Designing a nanobody against a DUF4258 protein

The surface this nanobody covers combines exposed hydrophobic side chains on the target's strands with charged groups on nearby loops and a helix. The target is a DUF4258 domain-containing protein from Actinomycetes, possibly just one of its domains. All structures and binding outcomes here are computed, not measured.

Target sequence: MRIHLGLVTATPSVERKLRSKHRGLTLADVRAAIQWPAVCASAWDDHPEYGRRLMAIGNDGRGEIVCYLTPIPYWDEDADTWALRTAWRL

Starting nanobody: QVQLVESGGGLVQAGGSLRLSCTASGRTSHIEGMAWFRQAPGKEREFLATVLWHSGFTYYMDSVKGRFTISRDKGKNTVYLQMDSLKPEDTAVYYCTAYVDDPDSVEYWGQGTQVTVSS

Predicted starting complex, target first:
């Protein structure tokens, strides 16, 4: 099954965490790395506490960014829209 | 808090191999991934490889793909970097990092271990 990251969204609290705790990472950086038409690697990850999340790794032109996402709605693995949970620059 | 301790560095001749280890301690249950970086004198720090902690998914920079292998042992909270076919250009301080879901910090670093590859 091919995952399509048509729109990556983030809550204000996730955006604040990325900015303050993740070396100034922004939603725009994440979108450049993984949101269509960007090409990224992805795989499902089963976290023991948070459950199933999509991992995506892409490059925003400055380097690799690792992202964890859940679909919107959370049960729809064919979703076009995805919620960013966390990300970090490699 | 997570503490990282690297080991396994040293002096090796070109063409040789080394295996680096990095053991995490403290609040390790929230580790999302671990990675290896290196920094040669006068150069910027360079990402090499990462392993995602729960899935075991690995990702490599092209410069080391095929020569370096990252692996992890979840039971020992340890990540490894097997370095084969070493070149003088691989001479650097090698750093282990851990990425955690933690309100205080997302990224922890070890102190580094020196790898020197002689011609």
């Amino acid at each position: 099954m091919r995952i399509h990251l048509g729109l990556v969204t983030a809550t204000p609290s996730v955006e604040r965490k990325l900015r303050s705790k993740h070396r100034g990472l922004t939603l725009a950086d994440v979108r450049a790395a993984i949101q269509w038409p960007a090409v990224c690697a992805s795989a499902w990850d089963d976290h023991p506490e948070y459950g199933r999340r999509l991992m995506a790794i892409g490059n925003d032109g400055r380097g690799e960014i690792v992202c964890y996402l859940t679909p919107i709605p959370y049960w729809d693995e064919d979703a076009d829209t995805w919620a960013l949970r966390t990300a970090w620059r490699l | 808090q997570v503490q990282l301790v690297e080991s396994g560095g040293g002096l090796v001749q070109a063409g040789g191999s080394l295996r680096l280890s990095c053991t995490a301690s403290g609040r390790t249950s929230h580790i999302e991934g671990m990675a290896w970086f290196r920094q040669a004198p006068g150069k910027e720090r360079e990402f090499l490889a990462t392993v995602l902690w729960h899935s075991g998914f690995t990702y490599y920079m092209d410069s080391v793909k095929g020569r370096f292998t990252i692996s992890r042992d979840k039971g020992k909270n340890t990540v490894y970097l097997q370095m084969d076919s070493l070149k003088p250009e691989d001479t650097a301080v090698y750093y282990c990092t851990a990425y955690v879901d933690d309100p205080d910090s997302v990224e922890y670093w070890g102190q580094g271990t020196q790898v020197t590859v002689s011609s």

Residues are numbered sequentially along each chain, without an antibody numbering scheme. Each step changes the binder and is compared with the reference, the best design so far.

1. What does Tyr59Val/Tyr99Leu/Val106Thr do across CDR2 and CDR3? It is computed to be unfavorable. In the reference, Tyr59 lies against target Ile57 and Glu64 and hydrogen-bonds to the latter, Tyr99 covers target Trp88 and Leu90, and Val106 meets target Lys21 and His22. The variant cannot be placed reliably on the target. Losing two aromatic rings may matter, but no single change can be blamed.

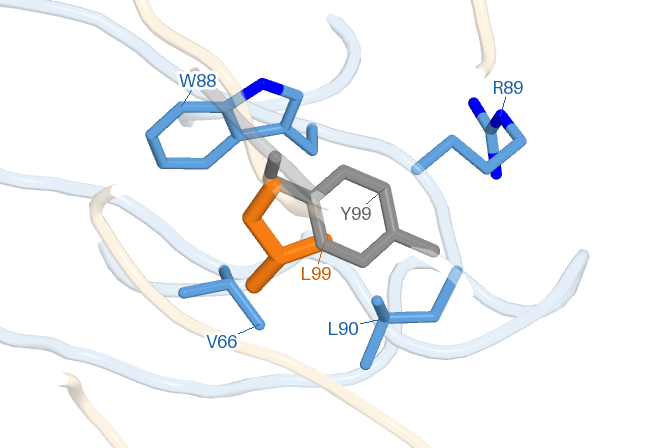
Tyr99Leu near target Trp88 and Leu90, with the old side chain in gray, the new one in orange and target residues in blue. The close-ups each come from a single predicted structure, whose polar contacts are dashed; the text counts only contacts that most of the models share.

2. How does Phe57Pro/Tyr59Glu/Asp104Glu fare? The computed effect is strongly unfavorable, and the binding position becomes uncertain. In CDR2, Phe57 normally rests on target Met55 and Ile57, while Asp104 in CDR3 only grazes target Lys21. Proline removes a ring and constrains the backbone, and Glu59 could repel target Glu64. Either might contribute.

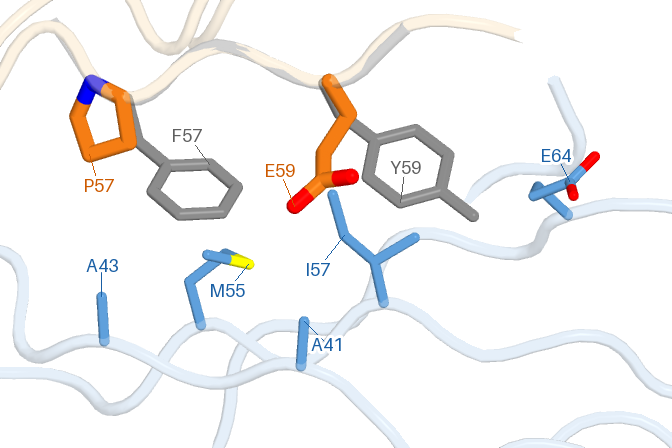
Tyr59Glu and Phe57Pro, overlaid on the earlier pose, near target Met55, Ile57 and Glu64.

3. What follows from His30Tyr in CDR1? This change is computed to be unfavorable. His30 makes only glancing contact with target Glu49, and the tyrosine variant has no dependable pose. So little contact is at stake that it does not explain the result.

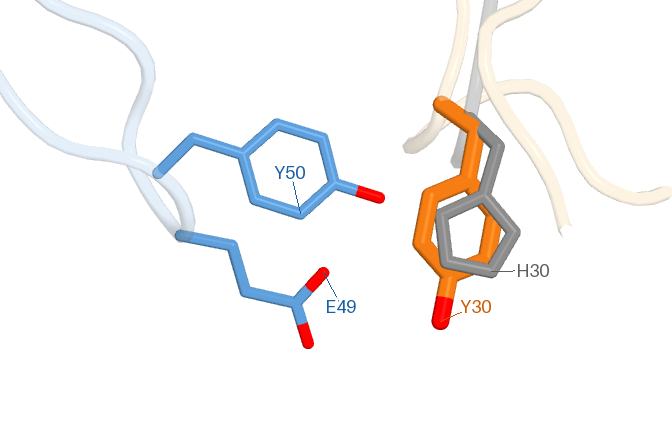
His30Tyr beside target Glu49 and Tyr50.

4. What is the effect of Tyr59Lys in CDR2? It is computed to be unfavorable, with no well-defined complex. Lysine could in principle pair with target Glu64, but its flexible chain lacks the flat face that tyrosine presents to target Ile57. Complementary charge apparently cannot replace the ring and its hydroxyl.

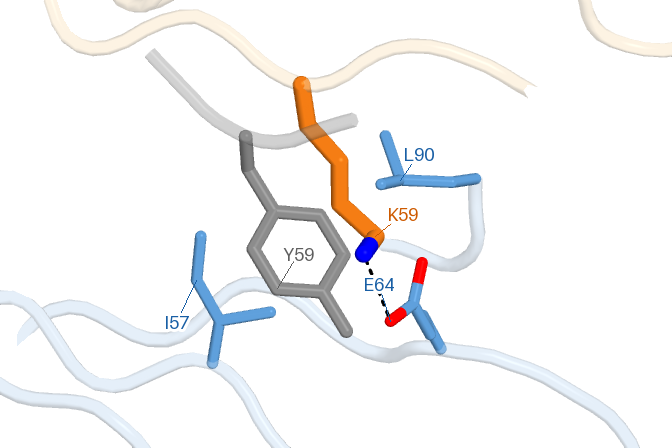
Tyr59Lys near target Ile57, Glu64 and Leu90.

5. How does Glu32Pro/Phe57Asp/Glu107Thr, with a change in each CDR, compare? It is computed to be strongly unfavorable and leaves the pose unresolved. In the reference, Glu32 forms a salt bridge with target Arg53 and lies against target Trp88, while Glu107 pairs with target Arg23. Both charges disappear, and an acid replaces the ring that covers target Met55 and Ile57. These likely costs cannot be separated.

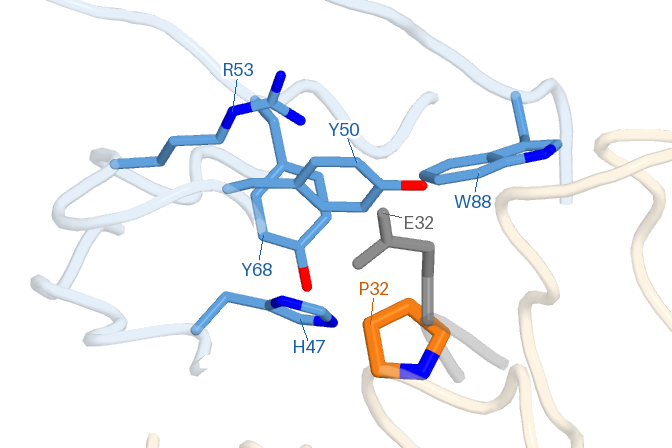
Glu32Pro near target Arg53, Tyr68 and Trp88.

6. What happens with Thr50Asp/Ser55Gln/Tyr59Arg, all in CDR2? The combination is computed to be highly unfavorable. Originally, Thr50 brushes target Leu90, Ser55 makes a backbone hydrogen bond with target Asp45, and Tyr59 contacts target Ile57 and Glu64. No reliable pose emerges for the variant, perhaps because two new charges sit poorly near hydrophobic side chains.

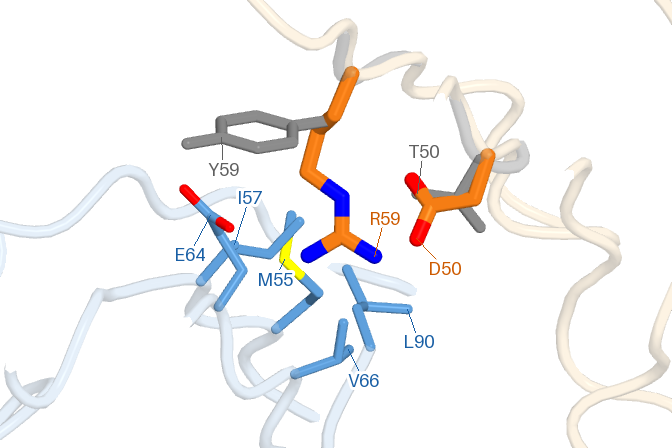
Tyr59Arg and Thr50Asp, overlaid on the earlier pose, near target Ile57, Glu64 and Leu90.

7. And Leu52Arg in CDR2? It is computed to be strongly unfavorable. Leu52 makes a nonpolar contact with target Met55, whereas the arginine variant finds no convincing placement. A long, charged side chain probably fits badly here, since burying it would strip away the water that stabilizes its charge.

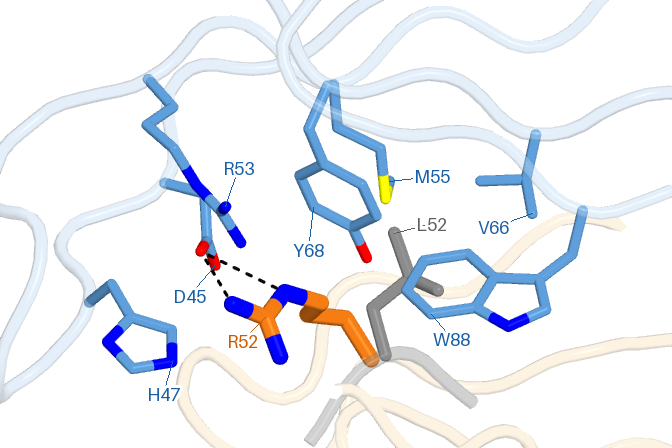
Leu52Arg near target Arg53, Met55, Val66 and Trp88.

8. What does Asp101Trp do in CDR3? The change is computed to be unfavorable. It exchanges a salt bridge with target Lys17 for packing against target Tyr50, Arg85 and Thr86. New hydrogen bonds join Tyr99 to the backbone of target Ala87, Asp102 to target Tyr50, and the Pro103 backbone to target Lys17, while Val106 leaves target His22. The added contacts apparently do not make up for the lost charge pair and the rearrangement.

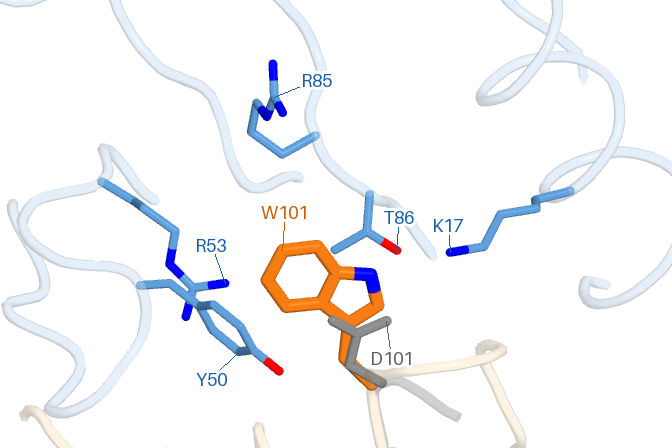
Asp101Trp near target Lys17, Tyr50, Arg85 and Thr86.

9. How does His30Arg in CDR1 fare? It is computed to be roughly neutral, so the starting design remains the reference. Where histidine hardly reaches target Glu49, arginine forms a salt bridge with it and hydrogen-bonds to target Tyr50. These bonds bring no evident gain, possibly because water competes for the same groups.

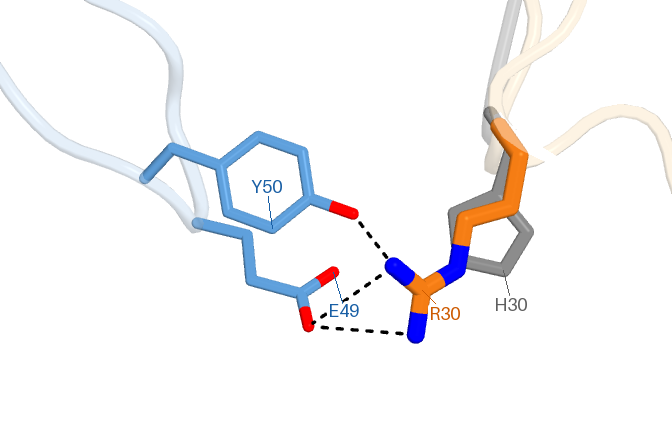
His30Arg beside target Glu49 and Tyr50.

10. What comes of Phe57Trp/Tyr59Met/Tyr99Phe in CDR2 and CDR3? The computed outcome is highly unfavorable, with no trustworthy pose. The ring over target Met55 and Ile57 grows, the hydroxyl that bonds to target Glu64 disappears, and the ring over target Trp88 and Leu90 loses its hydroxyl too. Hydrophobic character alone seems insufficient, though the responsible change is unknown.

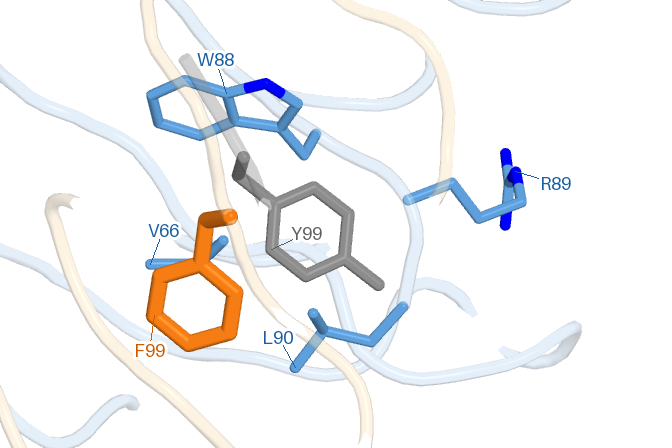
Tyr99Phe near target Val66, Trp88 and Leu90.

11. What about Tyr59Gln in CDR2? It is computed to be strongly unfavorable, and the complex is poorly defined. Glutamine could donate a hydrogen bond to target Glu64 but has no ring to lay against target Ile57. Together with the lysine result, this suggests that the site depends on tyrosine's combination of shape and hydrogen bonding.

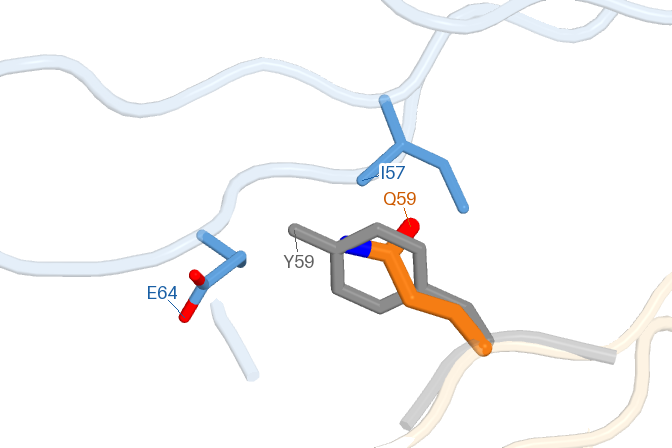
Tyr59Gln beside target Ile57 and Glu64.

12. What is the result of Val106Gly in CDR3? It is computed to be favorable and becomes the reference. Valine presses against target Lys21 and His22, which glycine only skims. However, Asp102 gains a salt bridge with target Lys17, and Ser105 now lies against that lysine and hydrogen-bonds to target His22. Glycine's small size and backbone freedom may let the loop settle more comfortably.

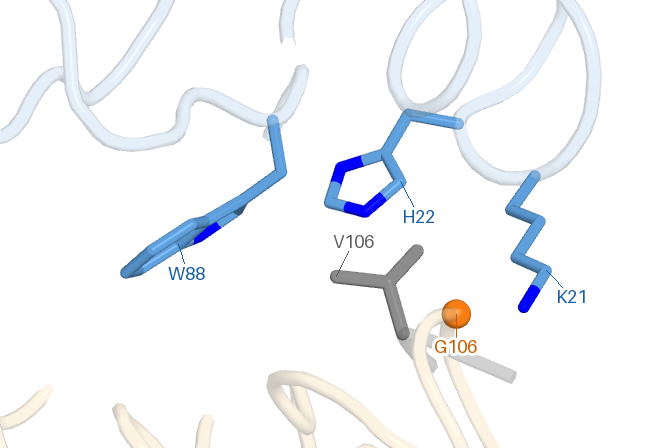
Val106Gly near target Lys21, His22 and Trp88.

13. How does His30Tyr/Ile31Leu/Tyr99Ala in CDR1 and CDR3 compare? The set is computed to be favorable, and all three changes join Gly106 in the reference. Tyr30 hydrogen-bonds to target Glu49 and rests against it and target Tyr50. Position 31 has no steady contact before or after. Ala99 still meets target Trp88 but gives up target Leu90. Elsewhere, Asp101 gains a hydrogen bond to target Tyr50, and Glu107 bonds to target His22 and reaches target Trp88, while Ser105 loses its bond to target His22. No single change earns the credit. Since His30Tyr alone is unfavorable in step 3, its effect may depend on the accompanying changes.

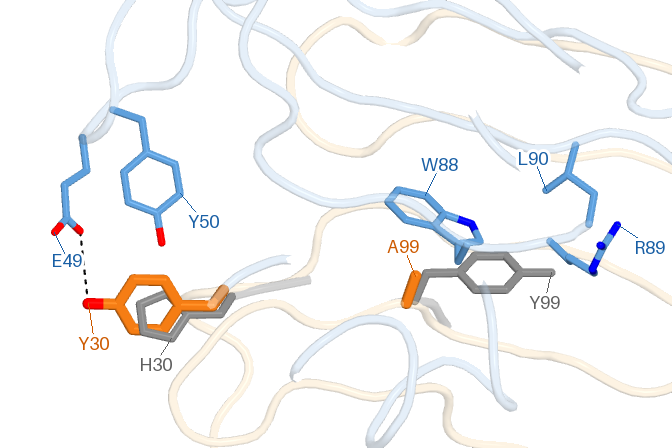
Tyr99Ala and His30Tyr with target Glu49, Tyr50, Trp88 and Leu90.

14. What does Thr50Arg/Ser105Asp/Gly106Ala do in CDR2 and CDR3? It is computed to be strongly unfavorable, with no reliable placement. In the reference, Thr50 lies against target Leu90, Ser105 meets target Lys17 and Lys21, and Gly106 skims target Lys21 and His22. A charge beside the leucine or a less flexible CDR3 could be costly, and any attraction between Asp105 and the lysines does not rescue the set.

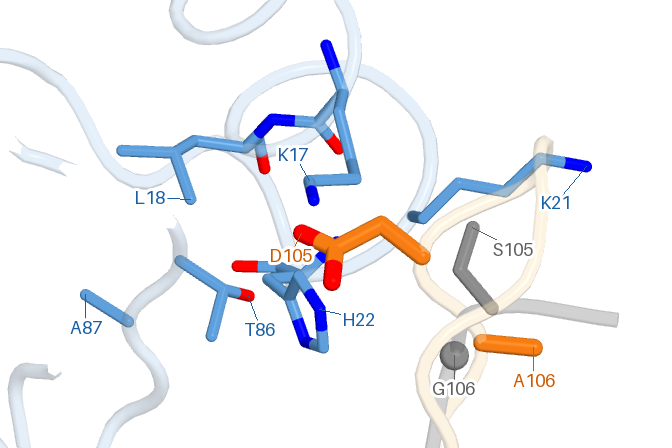
Ser105Asp and Gly106Ala, overlaid on the earlier pose, near target Lys17, Lys21 and His22.

15. What follows from His54Asn in CDR2? The change is computed to be favorable and is carried into the reference. Histidine hydrogen-bonds to target His47 and lies against it and target Pro48. Asparagine instead bonds to target Asp45 and the backbone of target Asp46, while nestling against target Asp45 and His47. Leu52 also gains contact with target Trp88. The compact amide seems to suit this polar edge, even though Phe57 leaves target Ile57, Asp101 loses its bond to target Tyr50, and Glu107 leaves target Trp88.

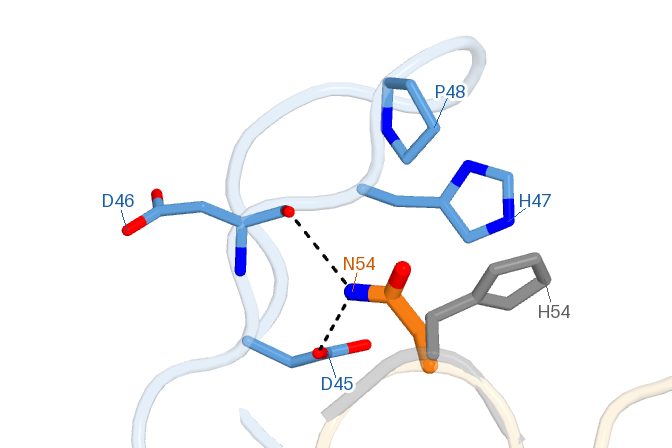
His54Asn beside target Asp45, Asp46, His47 and Pro48.

16. How does Glu107Asp in CDR3 fare? It is computed to be highly unfavorable, and the pose becomes uncertain. Glu107 forms a salt bridge with target Arg23 and both hydrogen-bonds to and rests on target His22. Aspartate keeps the charge but is one carbon shorter, so reach probably matters.

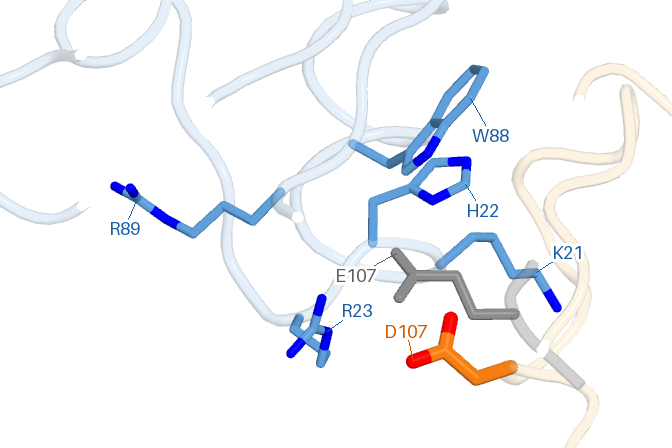
Glu107Asp, overlaid on the earlier pose, near target His22 and Arg23.

The best design overall comes from step 15 and carries His30Tyr/Ile31Leu/His54Asn/Tyr99Ala/Val106Gly. It is computed to be far more favorable than the start, with a confidently predicted interface.

Final nanobody: QVQLVESGGGLVQAGGSLRLSCTASGRTSYLEGMAWFRQAPGKEREFLATVLWNSGFTYYMDSVKGRFTISRDKGKNTVYLQMDSLKPEDTAVYYCTAAVDDPDSGEYWGQGTQVTVSS

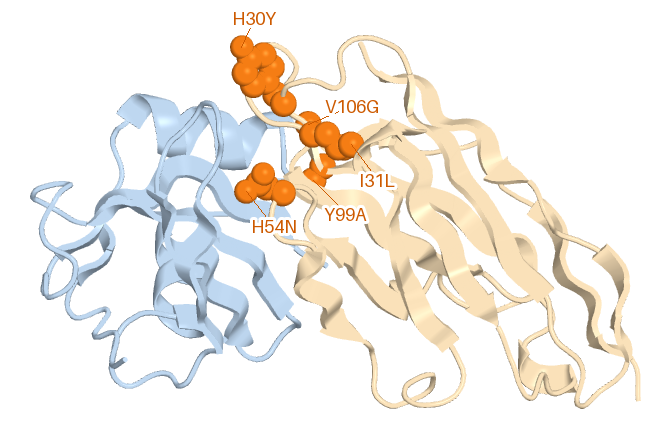
The final complex, with the target in pale blue, the binder in pale orange and side chains that differ from the start as orange spheres.

The predictions favor a binder that covers the target's hydrophobic patch with uncharged side chains. Leu52 meets target Met55, Val66 and Trp88, Phe57 covers target Met55, and Thr50 joins framework Phe37 and Phe47 around target Leu90. Position 59 favors tyrosine, whose ring lies on target Ile57 and Leu90 while its hydroxyl bonds to target Glu64.

Around that patch, the predictions favor acids that reach the target's positive charges: Glu32 for target Arg53, Asp101 and Asp102 for target Lys17, and the full length of Glu107 for target Arg23 and His22. They also favor a small amide at 54, beside target Asp45, and glycine at 106. Tyr30, Leu31 and Ala99 are supported only as a set, with Gly106 present.

The changes to avoid, by these predictions, are replacing Tyr59, putting arginine at 52, trading Asp101 for a bulky ring and shortening Glu107. Charges at 50 and 57 are also suspect, although they appear only alongside other changes.